The starting design is an antibody Fv set against a MaoC dehydratase-like protein from Actinophytocola.

Target: MENLPELRLRPDLLDTVRYAAAMWEFQLLHFDHERARVEGLERSIVQGPLLGTYLARVLAPAGEVEHLEWRNHAVVPVGTDLVCGGTVDPETGAADVWIRNGDGTTVVTGSARVRS

Starting design: VH: EVQLQESGPSLVKPSQTLSLTCSVTGDSVAYYGRSWIRKFPGNKLEYMGYIDFRGDAEYHPSLKSRISITRDTSKNQHYLQLSSVTTEDTATYYCANYDLNYWGEGTLVTVSA VL: DIVLTQSPATLSVTPGDSVSLSCRASQSVRKNLHWYQQKSHESPRLLIKYTTESASGIPSRFSGSGSGTDFTLSINSVETEDFGMYFCQQSRSEPPTFGGGTKLEIK

The predicted pose of the binder on its target:
């Protein structure tokens, strides 16, 4: 297993709007910090599927992604610093990928297969 | 700083329901899933289950018929209920983050007549 | 369930010695193997996550290695504060499981 290059991001409100426009999905919880507070959250949150796209970006240096599945384990507030990474077996193309927040907590895990 | 603290009765009679509370400070149970783990006499650790950030629970298959994990986001607490206990359920009970990187202090629960 | 077998059960050492603790999985857990320390009357403390990654605040004398089914926690130059129980834990397959532990004690 070899380490994939790390991807460091801080999703902002513009990122959530761009995702919503691309996917035709508009919930105020992702755009309005005050609506998030009414729902018991500190601020607006990043869409789960948008986090999944970051895993695809982590995998891109390893080759063509043939399969990717993931699970979101936590809410990610807008403006959270994220580190995305993983490992790949260069012989089989099997990969494990992850996203961690600034506390080092793993907020997304995924598994994939890539063809180099 | 995230802190977790277990509370509840330290003695439970057989056939009763064991009920524990985990109180969380420093982050929100609405953001992160929480797990329950127990440690038996003899240092055997058992993962019991968790409740995810959506409020959906998953349980160890051996406990599924008698375990319930719930939460109250307004109180920032999550709860463990284990029904029909026997002396085999005597253990120290811990709450933790879903990925087990932060643990509570643990609370010893003894099941005896 | 994936069974994790830790060896030795007890390891007696003098402060300053370097030691290795073994964890063997009944089937591959790839790199999803984590190490915890538990001292008397304390909660488990994460030392190493994903085989090799030090948790925040962990002294550099702790390191992890391995993959698949065979894993090692190494303690370089044991200090008196290091005595206690050490557990491995896998997160590859549900449910997560723990090893039976290795007790590190003063010789």

Residues of the heavy chain (HC) and light chain (LC) are numbered sequentially along each chain, and those without a chain label belong to the target. Structures and outcomes here are all predictions, with no measured affinities behind them.

The HC lies along the target's Asn72 to Val75 stretch. HC Tyr31 pairs its backbone with Val75, HC Phe53 covers the whole stretch, and HC Tyr32 and HC Tyr98 reach across to Thr105. The LC meets a charged strand, where LC Arg30 and LC Arg92 form salt bridges with Asp96, and LC Glu53 forms one with Arg100.

HC Y32F/N101H is predicted to be neutral. In CDR-H1, HC Phe32 keeps the packing on Ala74 and Thr105 but loses the tyrosine's hydrogen bond to the target's Asn101. HC Asn101 only grazes Thr105, and the histidine finds no lasting contact. The hydroxyl looks dispensable, and the starting design stays.

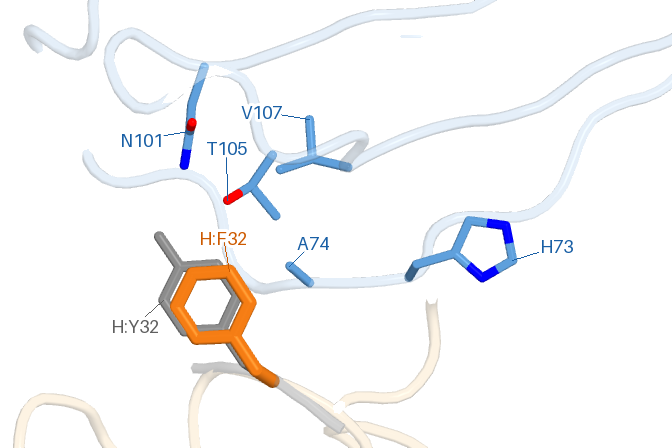
HC Y32F near Ala74, Asn101 and Thr105, with the old side chain gray, the new one orange and target residues blue. Here and below, any dashes link polar atoms that lie close in one sampled model; the discussion ignores those that don't recur across predictions.

For HC Y31G/Y98T, the predicted effect is strongly negative, and the complex cannot be placed with confidence. HC Tyr31 had packed on Leu41, Val75 and Pro77 and hydrogen-bonded to the Glu42 backbone. HC Tyr98, in CDR-H3, had packed on His73 and Thr105 and bonded to the Thr106 backbone. Removing both rings probably costs too much buried surface, though their shares cannot be separated.

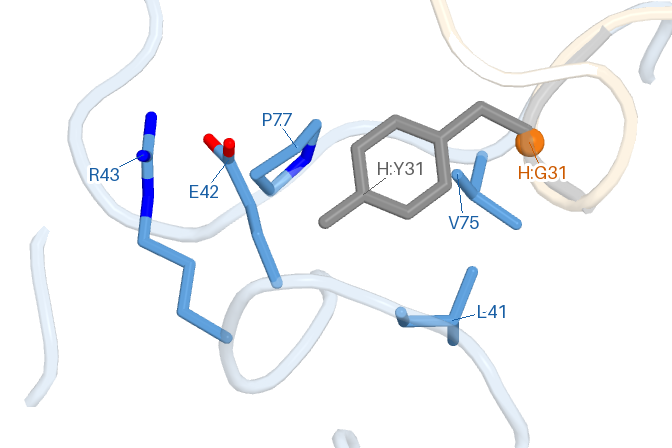
HC Y31G with Leu41, Glu42, Val75 and Pro77.

HC F53D/Y98M is predicted to be highly deleterious, and no reliable binding mode emerges. The CDR-H2 ring that covered Asn72 to Val75 becomes a small carboxylate, a poor match for Ala74 and Val75. Meanwhile, a flexible methionine replaces the ring against His73. Either mutation could be responsible.

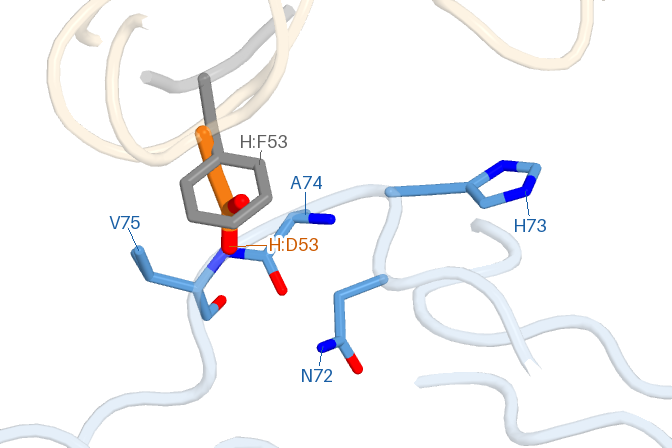
HC F53D beside Asn72, His73, Ala74 and Val75.

HC D99H has a negative predicted effect and leaves the pose uncertain. This CDR-H3 aspartate only brushes Thr105 and Thr106, so its contacts do not explain the result. Histidine may be too bulky here, or the carboxylate may help shape the loop.

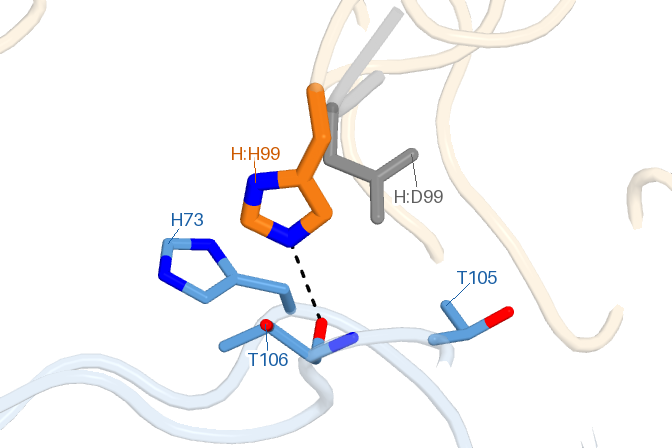
HC D99H near His73, Thr105 and Thr106.

HC G33D/LC K49R is predicted to be beneficial and becomes the best design so far. HC Gly33 scarcely reached His73, whereas the aspartate packs on it and hydrogen-bonds to it through both side chain and backbone. In the framework, LC Arg49 does what the lysine did, bonding to the Gly104 backbone close to the like charge of Arg100.

Around them, HC Asp99 gains hydrogen bonds to Thr106 and LC Arg30 packs on Asp96. HC Tyr98 lets go of Thr105 and Thr106, and LC Arg92 loses its salt bridge. The new hold on His73 is the likelier source of the gain, but the mutations arrive together.

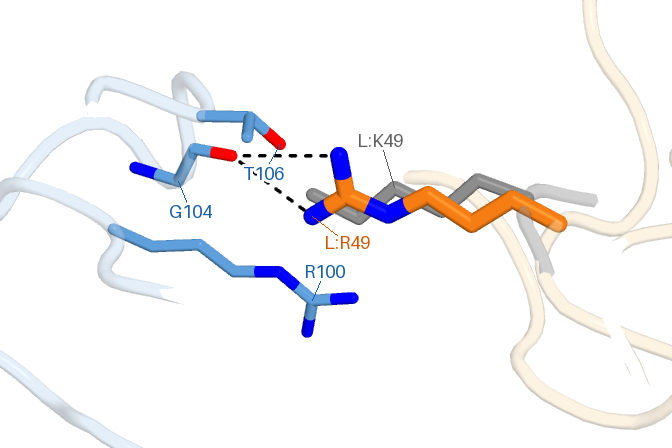
LC K49R with Arg100, Gly104 and Thr106.

Adding HC F53Y makes no appreciable predicted difference, and it is not kept. Tyrosine covers Asn72 to Val75 just as phenylalanine does, and its hydroxyl finds no partner. LC Arg30 also stops packing on Asp96. The ring appears to be the useful part at HC 53.

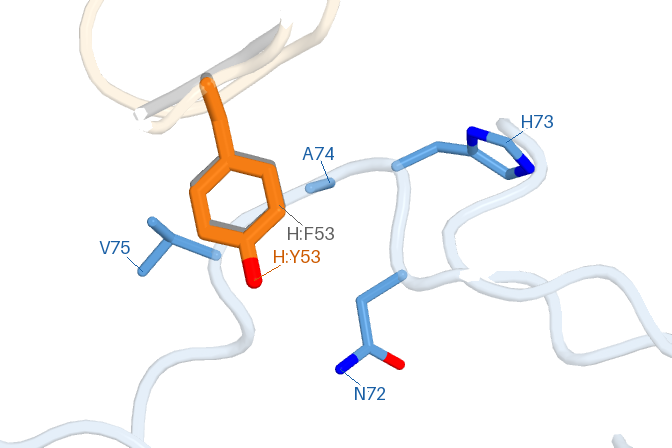
HC F53Y against Asn72, His73, Ala74 and Val75.

The predicted effect of LC Y50R is positive, and it is carried forward. By this stage the CDR-L2 tyrosine makes only glancing contact with Arg100. Arginine hydrogen-bonds to Thr87 and packs on Trp98, whose indole is a natural partner for a flat guanidinium group. These contacts seem to outweigh both the nearby positive charge of Arg100 and the loss of LC Arg30's packing on Asp96.

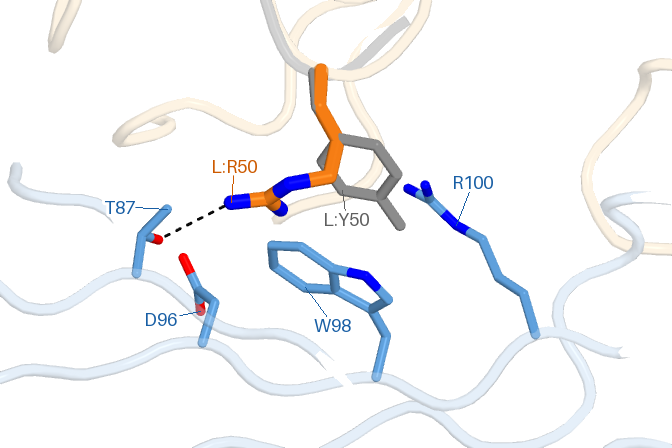
LC Y50R among Thr87, Asp96, Trp98 and Arg100.

LC N32Y/R50Y is predicted to be strongly deleterious. In CDR-L1, LC Tyr32 preserves the asparagine's hydrogen bond to Asp96 and adds packing. LC Tyr50 gives up Thr87 and Trp98 in exchange for packing on Arg100 and a bond to Thr106. Elsewhere, HC Asp33 gains a salt bridge with Arg71, but HC Asp99 loses a bond to Thr106, and LC Arg30 and LC Lys31 come off Met1. Undoing the arginine plausibly explains part of the drop, and the extra bulk at LC 32 may add to it.

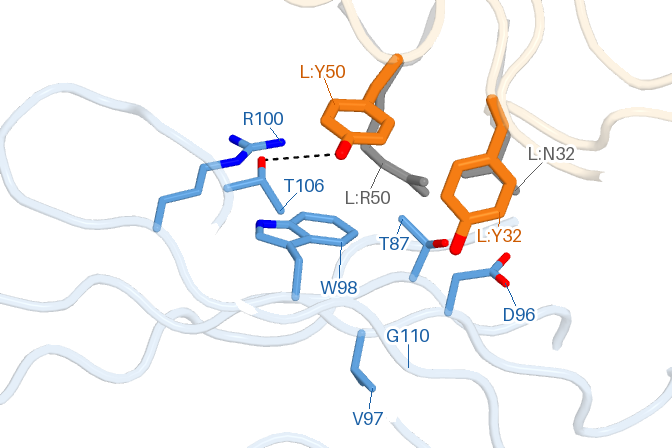
LC R50Y and LC N32Y with Thr87, Asp96, Trp98, Arg100 and Thr106.

HC Y102A comes out neutral in the prediction and is not adopted. The tyrosine sits at the fringe of the interface, just skimming Asp103 and Thr105, and alanine makes no stable contact. There seems to be little here to lose.

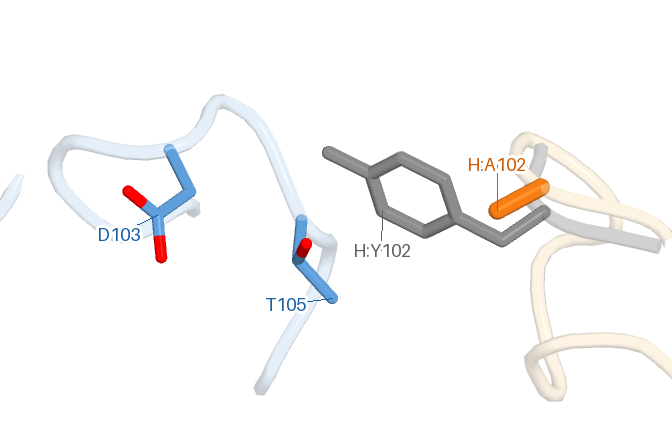
HC Y102A near Asp103 and Thr105.

With HC A30L/LC R30D, the predicted effect is sharply negative. HC Leu30 picks up packing on Leu41, where alanine had only grazed Val75. LC Arg30, however, had packed on Met1 and paired with Asp96, and its replacement puts one carboxylate next to another. That repulsion is the most plausible cause, although the leucine is not tested alone.

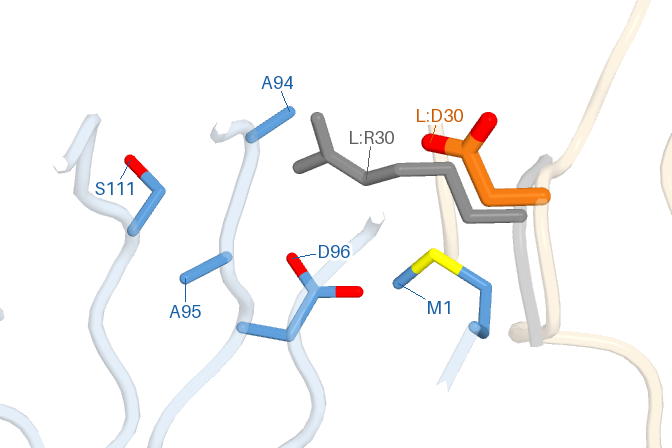
LC R30D with Met1, Ala94 and Asp96.

HC Y50F/Y98H is predicted to be neutral, so the best design so far is unchanged. In CDR-H2, HC Phe50 trades the tyrosine's hydrogen bond to Arg71 for packing on the same residue. HC His98 packs on His73 as the tyrosine did, suggesting that a smaller polar ring can serve there.

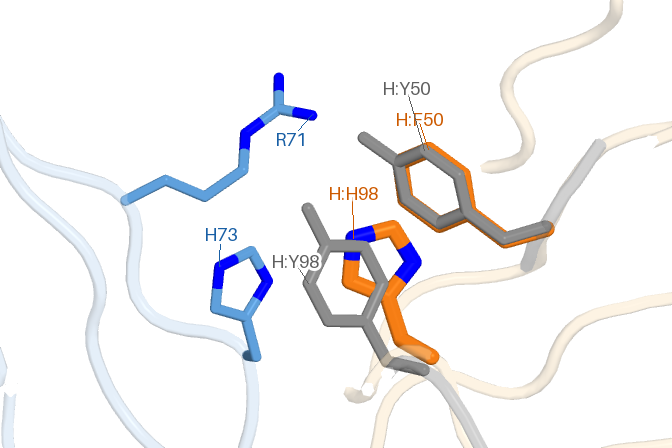
HC Y98H and HC Y50F beside Arg71 and His73.

HC Y31H/LC R92K has a positive predicted effect and becomes the best design so far. HC His31 keeps the packing on Leu41 and Val75 and the backbone pairing with Val75, while dropping the contacts with Pro77 and Glu42. In CDR-L3, neither arginine nor lysine at LC 92 holds a steady contact with the target. The contacts do not account for the gain, and neither mutation can be credited alone.

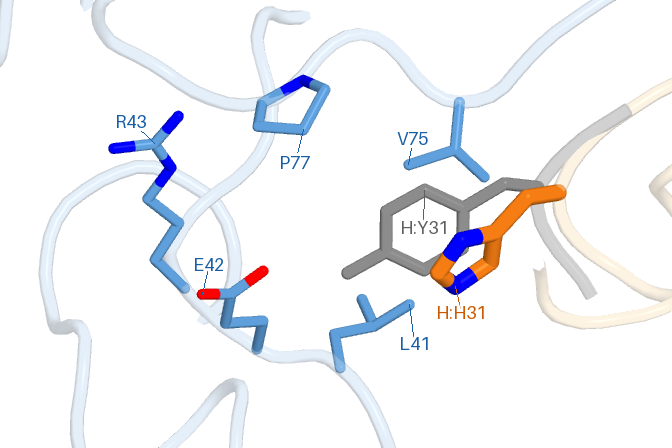
HC Y31H with Leu41, Glu42, Val75 and Pro77.

HC Y98F/LC R30Y is predicted to be deleterious. HC Phe98 still packs on His73. LC Tyr30 packs on Met1 and Ala94 but cannot form the arginine's salt bridge to Asp96, which LC Lys92 takes up. The cost could lie in that exchange or in the missing hydroxyl at HC 98, and this mutant alone cannot say which.

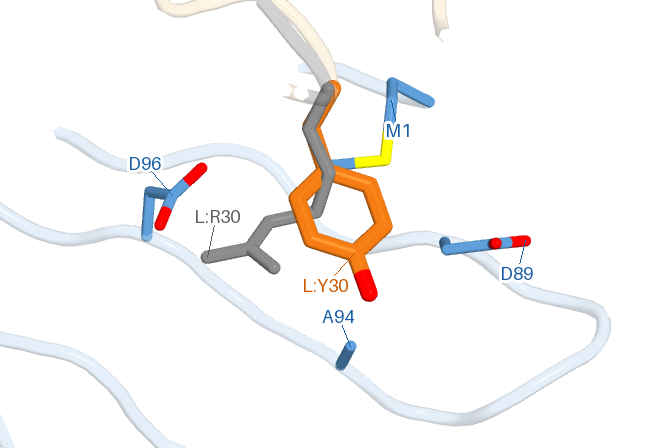
LC R30Y among Met1, Ala94 and Asp96.

For HC H31Y/E58I, the predicted effect is negligible, and neither mutation is kept. The restored HC Tyr31 recovers Pro77 and the bond to the Glu42 backbone. In CDR-H2, HC Ile58 just reaches Arg71, where glutamate had no lasting contact. Either ring seems adequate at HC 31, perhaps because both keep the hold on Leu41 and Val75.

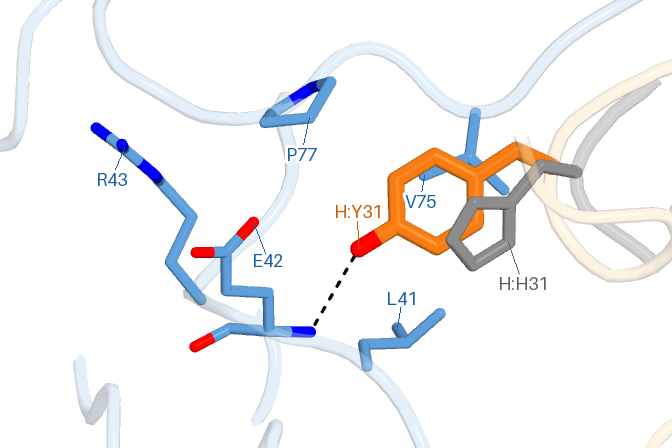
HC H31Y beside Leu41, Glu42, Val75 and Pro77.

HC D33F/Y98F has a large negative predicted effect. HC Phe33 retains the backbone pairing with His73 and packs on Asn72 and His73, but the aspartate's side-chain hydrogen bond is gone. HC Phe98 stays on His73, while LC Arg50 gains a salt bridge to Asp96 and LC Arg30 leaves Met1. His73 may prefer polar neighbours to a pair of phenyl rings, though the mutations' effects are not separated.

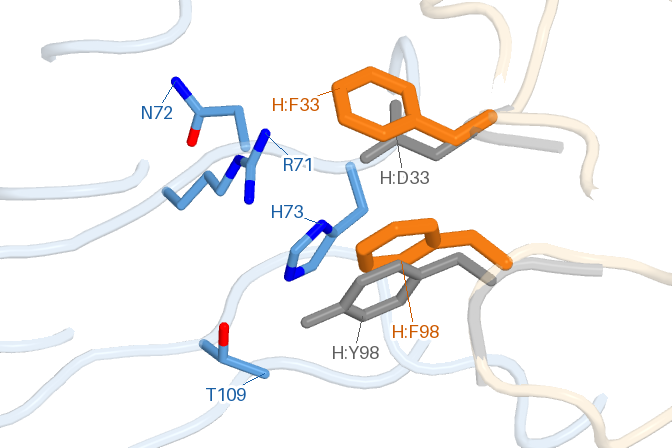
HC D33F and HC Y98F around Arg71, Asn72, His73 and Thr109.

LC R49K is predicted to be neutral, and the arginine stays. Lysine remains near Arg100 but loses the packing on it and the bond to the Gly104 backbone, while HC Tyr98 picks up Thr109. Since this reversal costs so little, the earlier gain from HC G33D/LC K49R probably belongs to the aspartate.

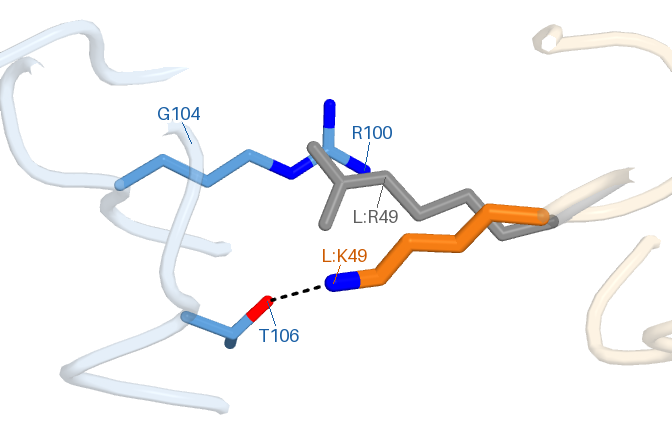
LC R49K with Arg100, Gly104 and Thr106.

LC R30Y on its own leaves predicted binding about the same and is not retained. The tyrosine again packs on Met1 and Ala94, and LC Lys92 again takes over the salt bridge to Asp96. This points to HC Y98F, alone or in combination, as the liability in the earlier pairing, although its preserved packing on His73 does not show why.

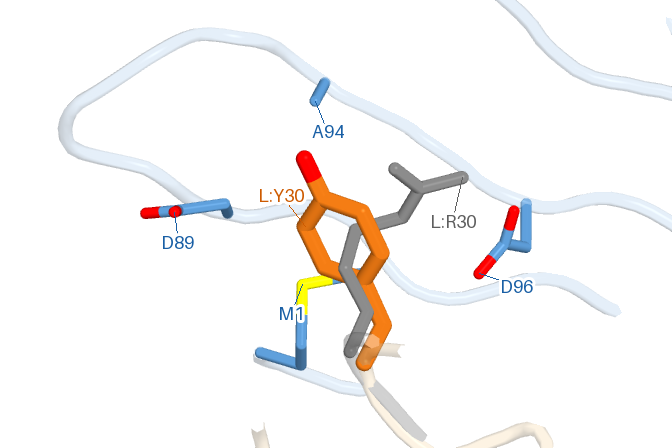
LC R30Y near Met1, Ala94 and Asp96.

The best design overall carries HC Y31H/G33D and LC K49R/Y50R/R92K. It is predicted to bind far better than the starting design, and its interface is modelled with confidence.

Final design: VH: EVQLQESGPSLVKPSQTLSLTCSVTGDSVAHYDRSWIRKFPGNKLEYMGYIDFRGDAEYHPSLKSRISITRDTSKNQHYLQLSSVTTEDTATYYCANYDLNYWGEGTLVTVSA VL: DIVLTQSPATLSVTPGDSVSLSCRASQSVRKNLHWYQQKSHESPRLLIRRTTESASGIPSRFSGSGSGTDFTLSINSVETEDFGMYFCQQSKSEPPTFGGGTKLEIK

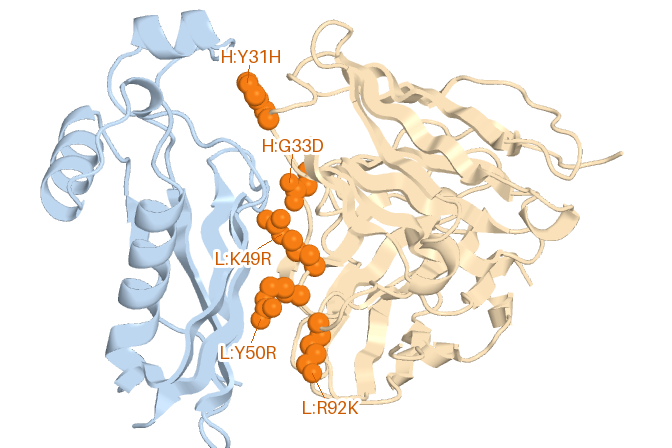
The final complex, with the target pale blue, the binder pale orange and side chains that differ from the start as orange spheres.

On the HC side, the predictions favor a grip centred on His73 and Val75. That means aspartate at HC 33 to hydrogen-bond with His73, histidine or tyrosine at HC 31, and phenylalanine or tyrosine at HC 32 and HC 53. HC 98 does best with a polar ring, tyrosine or histidine, and HC 99 with its aspartate, which bonds to the Thr106 backbone.

On the LC side, they favor arginine at LC 50 against Thr87 and Trp98, and a positive partner for Asp96, supplied by LC Arg30 or, in its absence, LC Lys92. LC Asn32 on Asp96 and LC Glu53 on Arg100 complete this polar patch, while LC 49 accepts lysine or arginine.

The clearest things to avoid are histidine at HC 99 and a return to tyrosine at LC 50. On the evidence of paired mutations, the predictions also disfavor an acid facing Asp96, phenylalanine at HC 33 or HC 98, and stripping the rings from HC 31, HC 53 and HC 98.